User: What chemical problem does this site on CheW, a chemotaxis protein from Rhodoblastus sp., pose for a minibinder?

Target: MSFEPSRMSSEAPRAAANALDGYFSIKVADDVFGLPVTRVQTIFRIGPVTRAPGGPRDIVGLVNLRGKIVTAVSLRRRLGLKAEGDGPGSLAIGIEHAGEAFALLVDEIGDVLSLAPDTTVAPPPHIARGRAKFAAAYHRVAGTLMPLLNIDAVFDFTEDR

Starting binder: MSIPEFLAETFRELAEEYPENREEYEETAEAAQEYIDEGKYNEFDDKFADMFDKFIEFVKENQ

Predicted structure:
Amino acid sequence: MSFEPSRMSSEAPRAAANALDGYFSIKVADDVFGLPVTRVQTIFRIGPVTRAPGGPRDIVGLVNLRGKIVTAVSLRRRLGLKAEGDGPGSLAIGIEHAGEAFALLVDEIGDVLSLAPDTTVAPPPHIARGRAKFAAAYHRVAGTLMPLLNIDAVFDFTEDR
Amino acid sequence: MSIPEFLAETFRELAEEYPENREEYEETAEAAQEYIDEGKYNEFDDKFADMFDKFIEFVKENQ
Repeated sequence: MSFEPSRMSSEAPRAAANALDGYFSIKVADDVFGLPVTRVQTIFRIGPVTRAPGGPRDIVGLVNLRGKIVTAVSLRRRLGLKAEGDGPGSLAIGIEHAGEAFALLVDEIGDVLSLAPDTTVAPPPHIARGRAKFAAAYHRVAGTLMPLLNIDAVFDFTEDR
Repeated sequence: MSIPEFLAETFRELAEEYPENREEYEETAEAAQEYIDEGKYNEFDDKFADMFDKFIEFVKENQ
């Protein structure tokens, strides 16, 4: 008789699996997106914004994220909406992309949701051209359609020249 | 569920699953419960950030 714990020890703890599968709901204008909880580094309200001349329009400027200066990106602007709620006091999500920390400005952060894989639905037929790339998938949640935010597309400013 | 409720539930479960971290995880769950008891479902202050750091530490160790 030897150690036979390998079947048991190869599985992640149940709490870890549940926590790692959750999504924050975030709101921008009339849109709600799912955002994996594992992609969020922090949630905070921004202070003073230092403008960064010459950058893409969707970059609001530089903000202090707990002692570190990071680029603030407006999700409203990324989605082609009117720029609002991008000054001091605005709600932001700290997200790391490609080894760099960003502040993603959003209107609201709501509940944490569990999304079953079988709630996935086809993309809506009339998605505006500039917004389709920011949805990674679509889910039906409580009778409404919720896209999952394509985080990599949000922070990819090197696409198309 | 709300974000404080998510954190409280998560850390209560983690305290049961990780006995060597029980005290720390129970303290974090109680901090989250204080937000719930005070009706602070959307308060993202420095105390919240400290709680959320514990969740991120767990995520990084288990990815």

Expert: The site spans helices and strands and mixes greasy side chains with charges and backbone polar groups. A binder has to cover the hydrophobic parts without burying polar groups that lack partners. All structures and changes in binding here are computed, not measured.

User: The first step is E17D+F44R+F48T+F58N. What happens?

Expert: Predicted affinity is much lower, and no reliable pose emerges. In the starting binder, F44 and F48 lie against the target's I43, F58 meets its A16, and E17 hydrogen-bonds to its A15 backbone. Swapping these aromatic rings for polar groups plausibly strips away hydrophobic contact, though no single edit can be blamed. The starting design remains the incumbent, the best so far and the base for further edits.

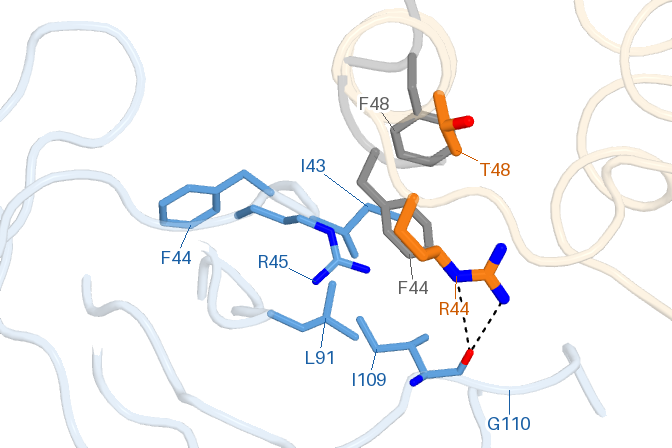
F44R and F48T near target I43, F44 and L91, with old side chains gray, new ones orange and target residues blue. Here and below, any dashes link polar atoms that lie close in one sampled model; the text goes by what most predictions agree on, which may be fewer bonds.

User: What about L14A+F44L+A49L?

Expert: Predicted affinity is higher, so all three edits enter the incumbent. In the binder's third helix, L49 reaches target I43, whereas alanine lay against target R66. Loop residue L44 keeps target L91 but leaves I43, and A14 only grazes target A15. Binder D53 gains a hydrogen bond to target T42, while binder D50 loses its salt bridge. Repacking around I43 may explain the gain.

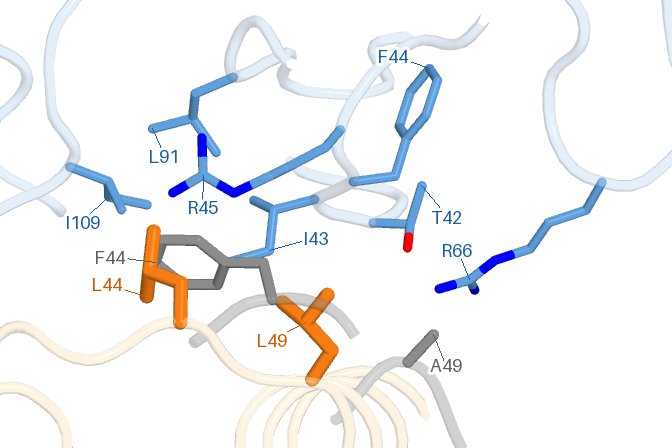
F44L and A49L beside target I43, R66 and L91.

User: And F52I alone?

Expert: This gives higher predicted affinity and is carried forward. The third-helix phenylalanine touched target F24, V40, T42 and I43; isoleucine keeps just F24 and I43. Binder N42 and L44 gain hydrogen bonds to target I109 and R45, respectively. The smaller hydrophobic side chain may let the neighbouring loop settle against the strands.

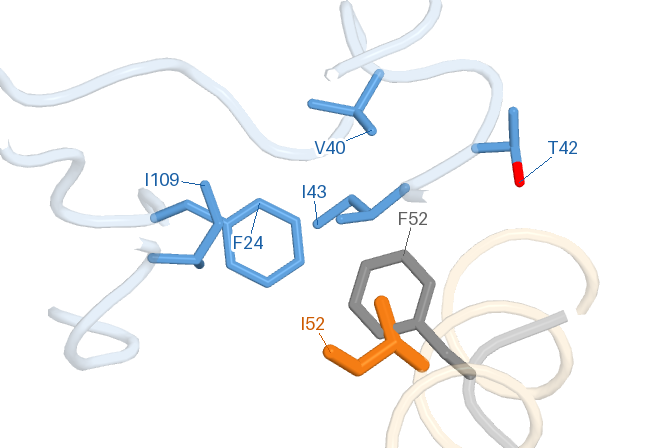
F52I among target F24, V40, T42 and I43.

User: How does M1Y+F6N+L44M+F58Y fare?

Expert: Predicted affinity is lower, and the incumbent stays. The pose shifts, Y1 lacks methionine's backbone hydrogen bond to target V112, and Y58 gives up phenylalanine's contacts with target A15, A16 and A19. N6 still touches target V112 and M44 adds target I109, apparently too little to compensate.

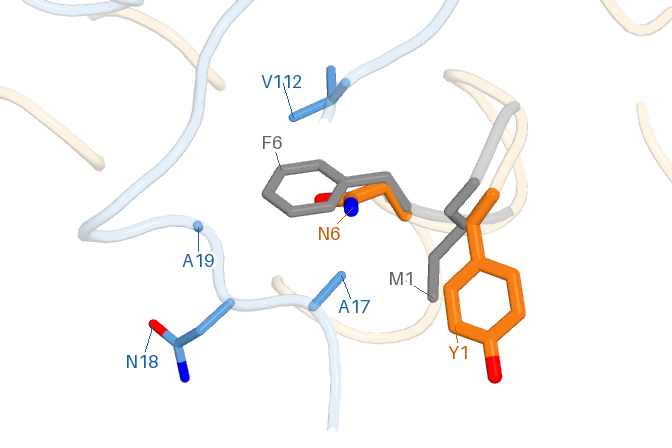
M1Y and F6N near target A19 and V112.

User: What does L44F+L49M+I52V+K60R do?

Expert: It leaves predicted affinity about the same, so the edits are not kept. Binder F44 adds contacts with target I43, L91 and I109, but M49 moves from target I43 to target F44, and V52 loses target F24. R60 has no lasting partner. Gains and losses may cancel among these hydrophobic swaps.

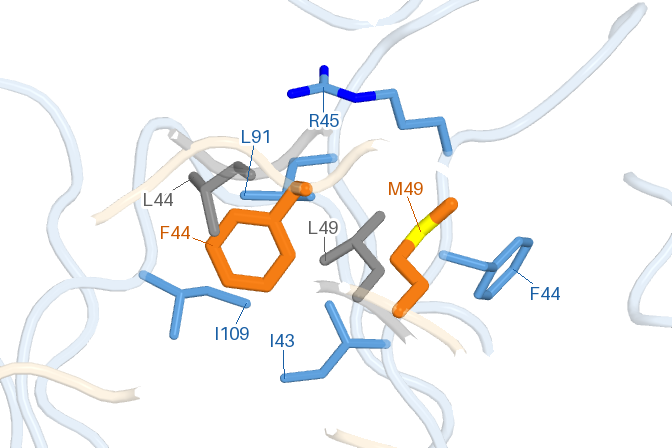
L44F and L49M beside target I43, F44 and L91.

User: What about I52E?

Expert: Predicted affinity is far lower, with no trustworthy pose, and I52 stays. Isoleucine rested against target F24 and I43. A carboxylate there would probably shed its water without finding a compensating charge.

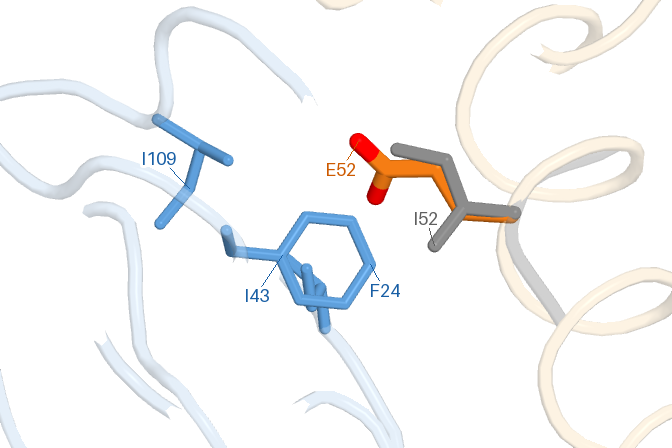
I52E, with the variant laid onto the earlier pose, beside target F24, I43 and I109.

User: And F6L+N42A+F58L+Q63Y?

Expert: The set is discarded because predicted affinity is much lower. Binder A42 loses the hydrogen bond to target I109, L58 leaves the target's alanine-rich helix, and Y63 keeps target L20 but loses T38. L6 still meets target V112. The pose moves and binder E17 loses its bonds to the target backbone, so the damage appears widespread.

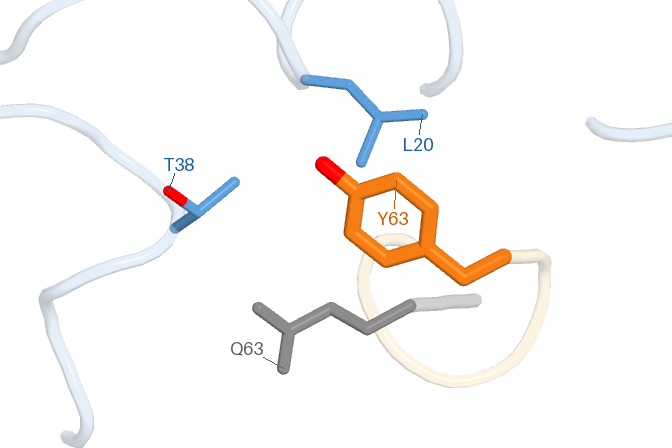
Q63Y next to target L20 and T38.

User: How about E13Q?

Expert: Predicted affinity is essentially unchanged, and the incumbent keeps E13. In the first helix, glutamine preserves the contact with target A15 and adds a hydrogen bond to target R14, while binder L44 loses its backbone bond to target R45. The negative charge seems dispensable here.

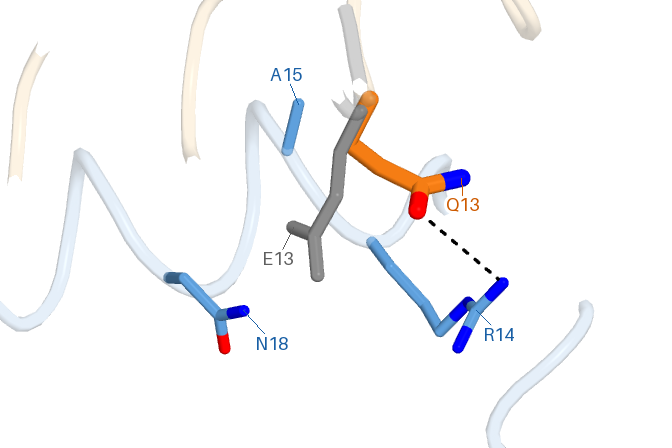
E13Q near target R14, A15 and N18.

User: What comes of F6G+F55E+N62R?

Expert: Much lower predicted affinity, so nothing is kept. Binder F55 covered target A19, F24 and V37; in the shifted pose, E55 sits near the like charge of target D111. G6 loses target V112, and R62 loses target A16. Lost hydrophobic cover and charge repulsion probably both contribute.

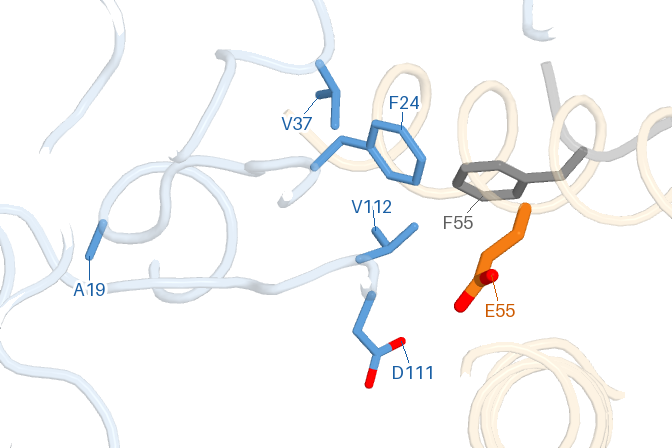
F55E near target A19, F24, V37 and D111.

User: And Y18F+L49M+D53M?

Expert: Predicted affinity is lower, and the incumbent holds. Binder F18 still touches target P13, and M49 keeps target I43 while adding target F44. M53 lies against target T42 and I43, but cannot reproduce aspartate's hydrogen bond to T42 or its salt bridge with target R66. That polar loss is a likely cost.

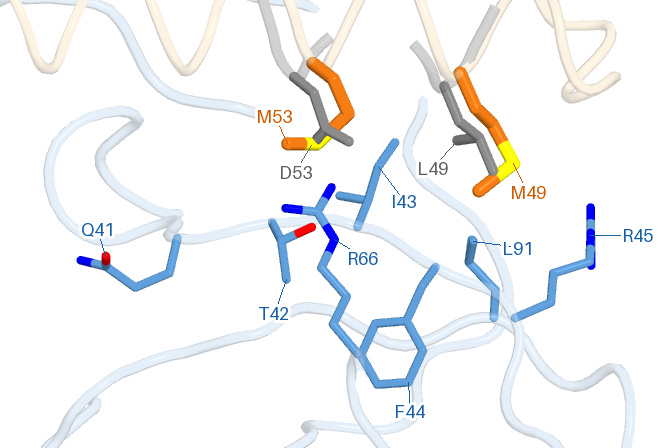
L49M and D53M beside target T42, I43, F44 and R66.

User: What does Q63N do?

Expert: Predicted affinity is far lower, so Q63 stays. This C-terminal glutamine lay against target L20 and T38. Asparagine, shorter by a methylene, scarcely reaches L20, and binder F58 and V59 both lose target A19. Reach may matter, though the contacts hardly explain so large a drop.

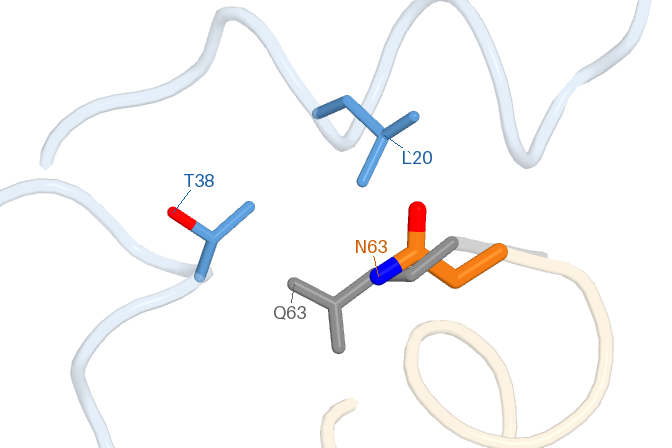
Q63N beside target L20 and T38.

User: And E13Y?

Expert: With tyrosine, predicted affinity is much lower, and the edit is dropped. Position 13 moves from target A15 to A16, while binder E17 loses target P13 and its backbone bond to target R14. Since glutamine is tolerated, the ring's bulk is a likelier cause than the missing charge.

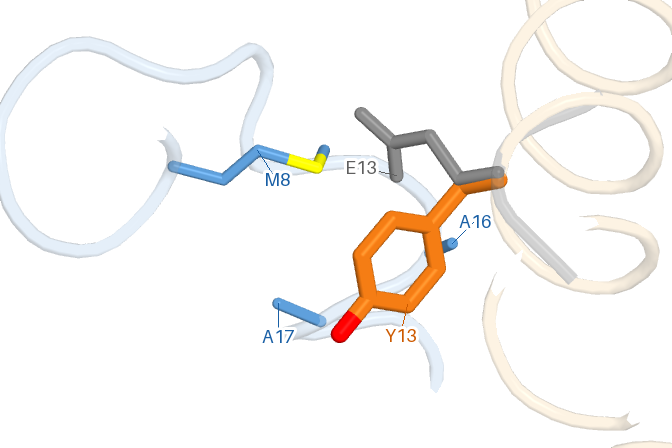
E13Y, with the old binder laid onto the new pose, near target M8, A16 and A17.

User: How does L44F+F55W+K60R+Q63M compare?

Expert: Predicted affinity is about level with the incumbent, which stays. Binder W55 keeps target F24 and V37, reaches G22 and V112, and hydrogen-bonds to the A19 backbone. Binder F44 adds target L91 and I109, M63 retains target T38, and R60 makes only glancing contact. Binder I3 and E17 lose contacts, perhaps offsetting the larger rings.

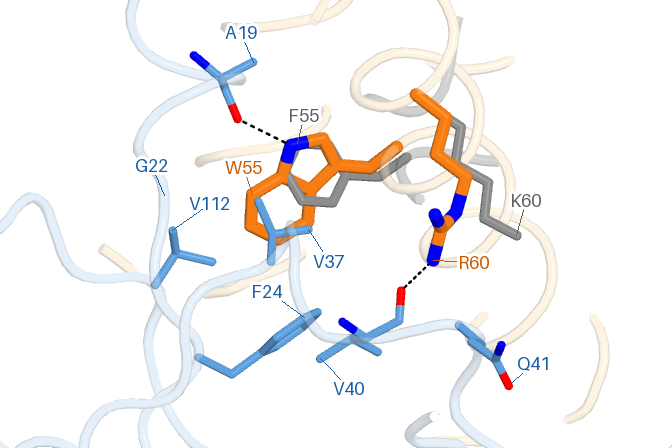
F55W and K60R near target A19, F24, V37 and Q41.

User: What about A14L+E27K+L49Q+K60R?

Expert: Predicted affinity is far lower, and none of these is retained. Binder L14 regains target A15, but Q49 leaves target I43 for target F44, and binder Y18 and N42 lose their partners. K27 and R60 make no lasting contact. A polar amide in place of leucine on I43 is one suspect, though it is not isolated.

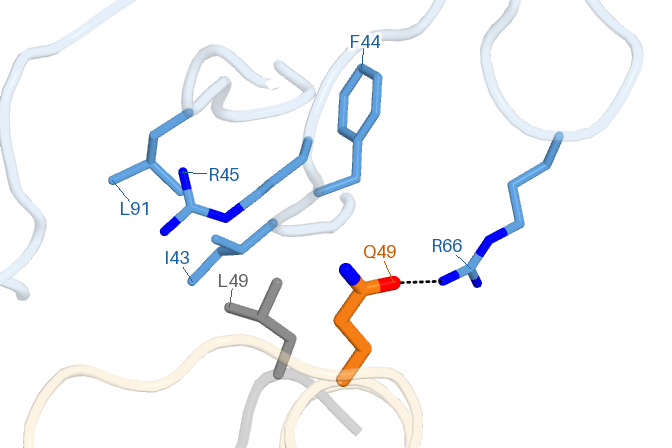
L49Q beside target I43, F44 and R66.

User: And E30R+F48M+M51L+I56L?

Expert: Predicted affinity is higher, making this the new incumbent. Only position 56 touches the target steadily: leucine keeps target V40 and T42 and trades Q41 for F24. Binder L44 also regains target L91, though binder I3 and N42 lose contacts. Leucine may fit the hydrophobic patch better, but the other edits could act through the binder's own fold.

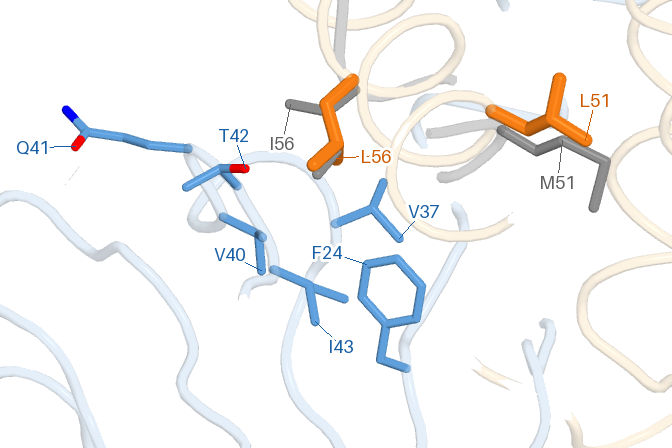
I56L and M51L near target F24, V40, Q41 and T42.

User: What happens with M1E+E17D+L56P+F58M?

Expert: Predicted affinity is much lower, so the incumbent stands. Binder E1 keeps the backbone bond to target V112, but the shorter D17 loses target P13 and R14, holding only the A15 backbone. P56 and M58 hardly touch the target. Proline also lacks a backbone NH and probably distorts the third helix.

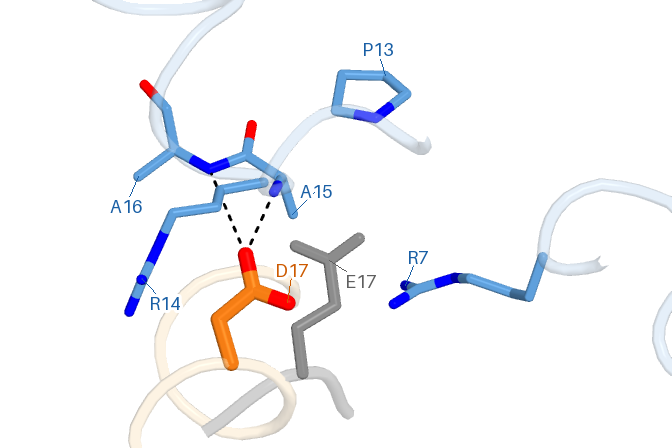
E17D beside target P13, R14 and A15.

User: And E17N+L49M+D53V+F58V?

Expert: These edits give lower predicted affinity and are set aside. Binder N17 loses the backbone bonds to target R14 and A15, V53 loses the polar links to target T42 and R66, and V58 merely brushes target A16. M49 spreads across target I43, F44 and R45, apparently without making up the difference.

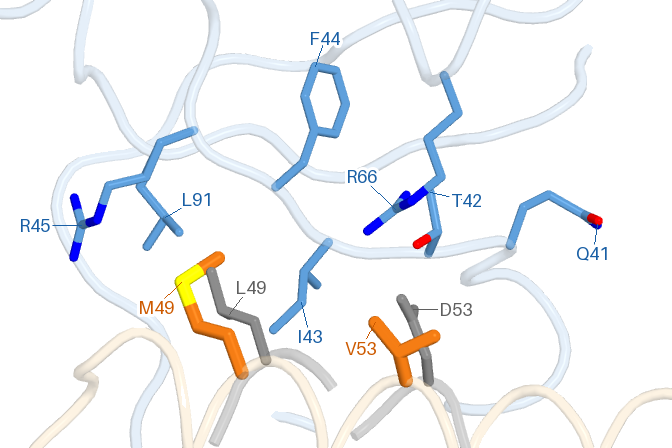
L49M and D53V near target T42, I43, R45 and R66.

User: How about L44V+D53N+F55N?

Expert: Predicted affinity is lower, leaving the incumbent in place. Binder V44 keeps its backbone bond but exchanges target L91 for I109. N53 still hydrogen-bonds to target T42 and adds the I43 backbone, yet forms no salt bridge. N55 only skims target A19 and V37. Either the lost charge or the lost ring could matter.

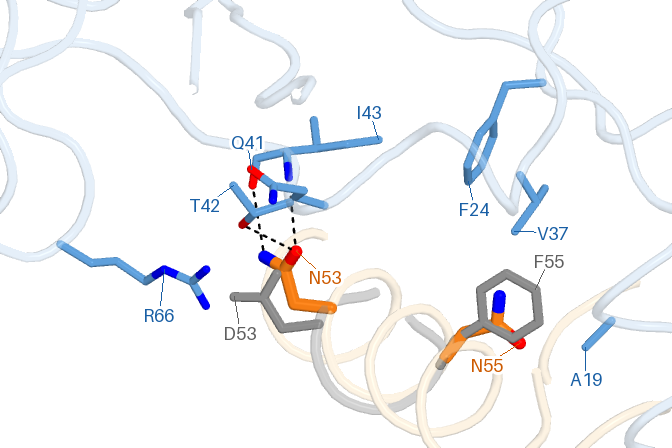
D53N and F55N near target A19, V37, T42 and R66.

User: What about T10D+I52Y+D53P+F58V?

Expert: Predicted affinity is far lower, with no dependable pose, and the set is rejected. Binder T10 only grazed target A15, but I52 met target I43, D53 held target T42 and R66, and F58 covered the helical alanines. Crowding by tyrosine and helix distortion by proline are both plausible, and cannot be separated.

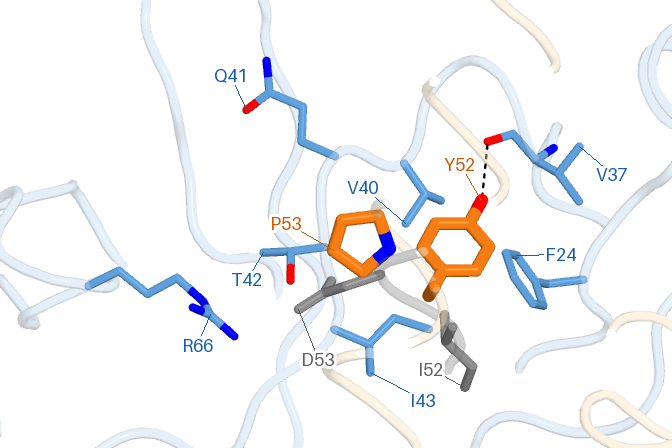
I52Y and D53P near target F24, T42, I43 and R66.

User: Which design is best overall?

Expert: The incumbent carrying L14A+E30R+F44L+F48M+A49L+M51L+F52I+I56L. Its predicted affinity is much higher than the starting design's, and its interface is modelled with confidence.

Its sequence: MSIPEFLAETFREAAEEYPENREEYEETARAAQEYIDEGKYNELDDKMLDLIDKFLEFVKENQ

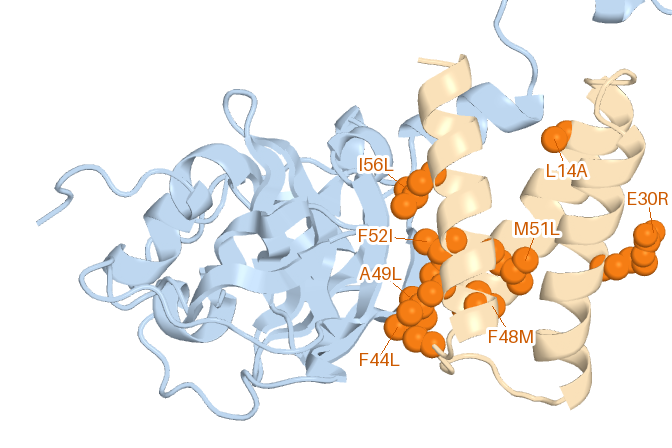
The whole final complex, with the target pale blue, the binder pale orange and side chains that differ from the start as orange spheres.

User: So what does this target want from a binder?

Expert: The predictions favor a hydrophobic third helix bordered by well-placed polar groups. Binder positions 49, 52 and 56 suit aliphatic side chains: L49 and I52 on target I43, and L56 on target F24, V40 and T42. Position 55 suits an aromatic ring over target A19 and V37, and position 58 a phenylalanine across target A15, A16 and A19. Binder V59 meets target V37 and T38, while binder F6 and L44 cover target V112 and L91.

At the edges, the predictions favor binder D53 for target T42 and R66, E17 for the target's R14 and A15 backbone, and a side chain with glutamine's reach at 63 for target T38. Binder M1 and L44 add backbone hydrogen bonds to target V112 and R45.

The clearest things to avoid, each seen as a single edit, are glutamate at 52, tyrosine at 13 and asparagine at 63. Less certainly, because the edits come in groups, the predictions also disfavor polar side chains at 49 or 55, shorter ones at 17, replacing D53 or F58, and proline in the third helix.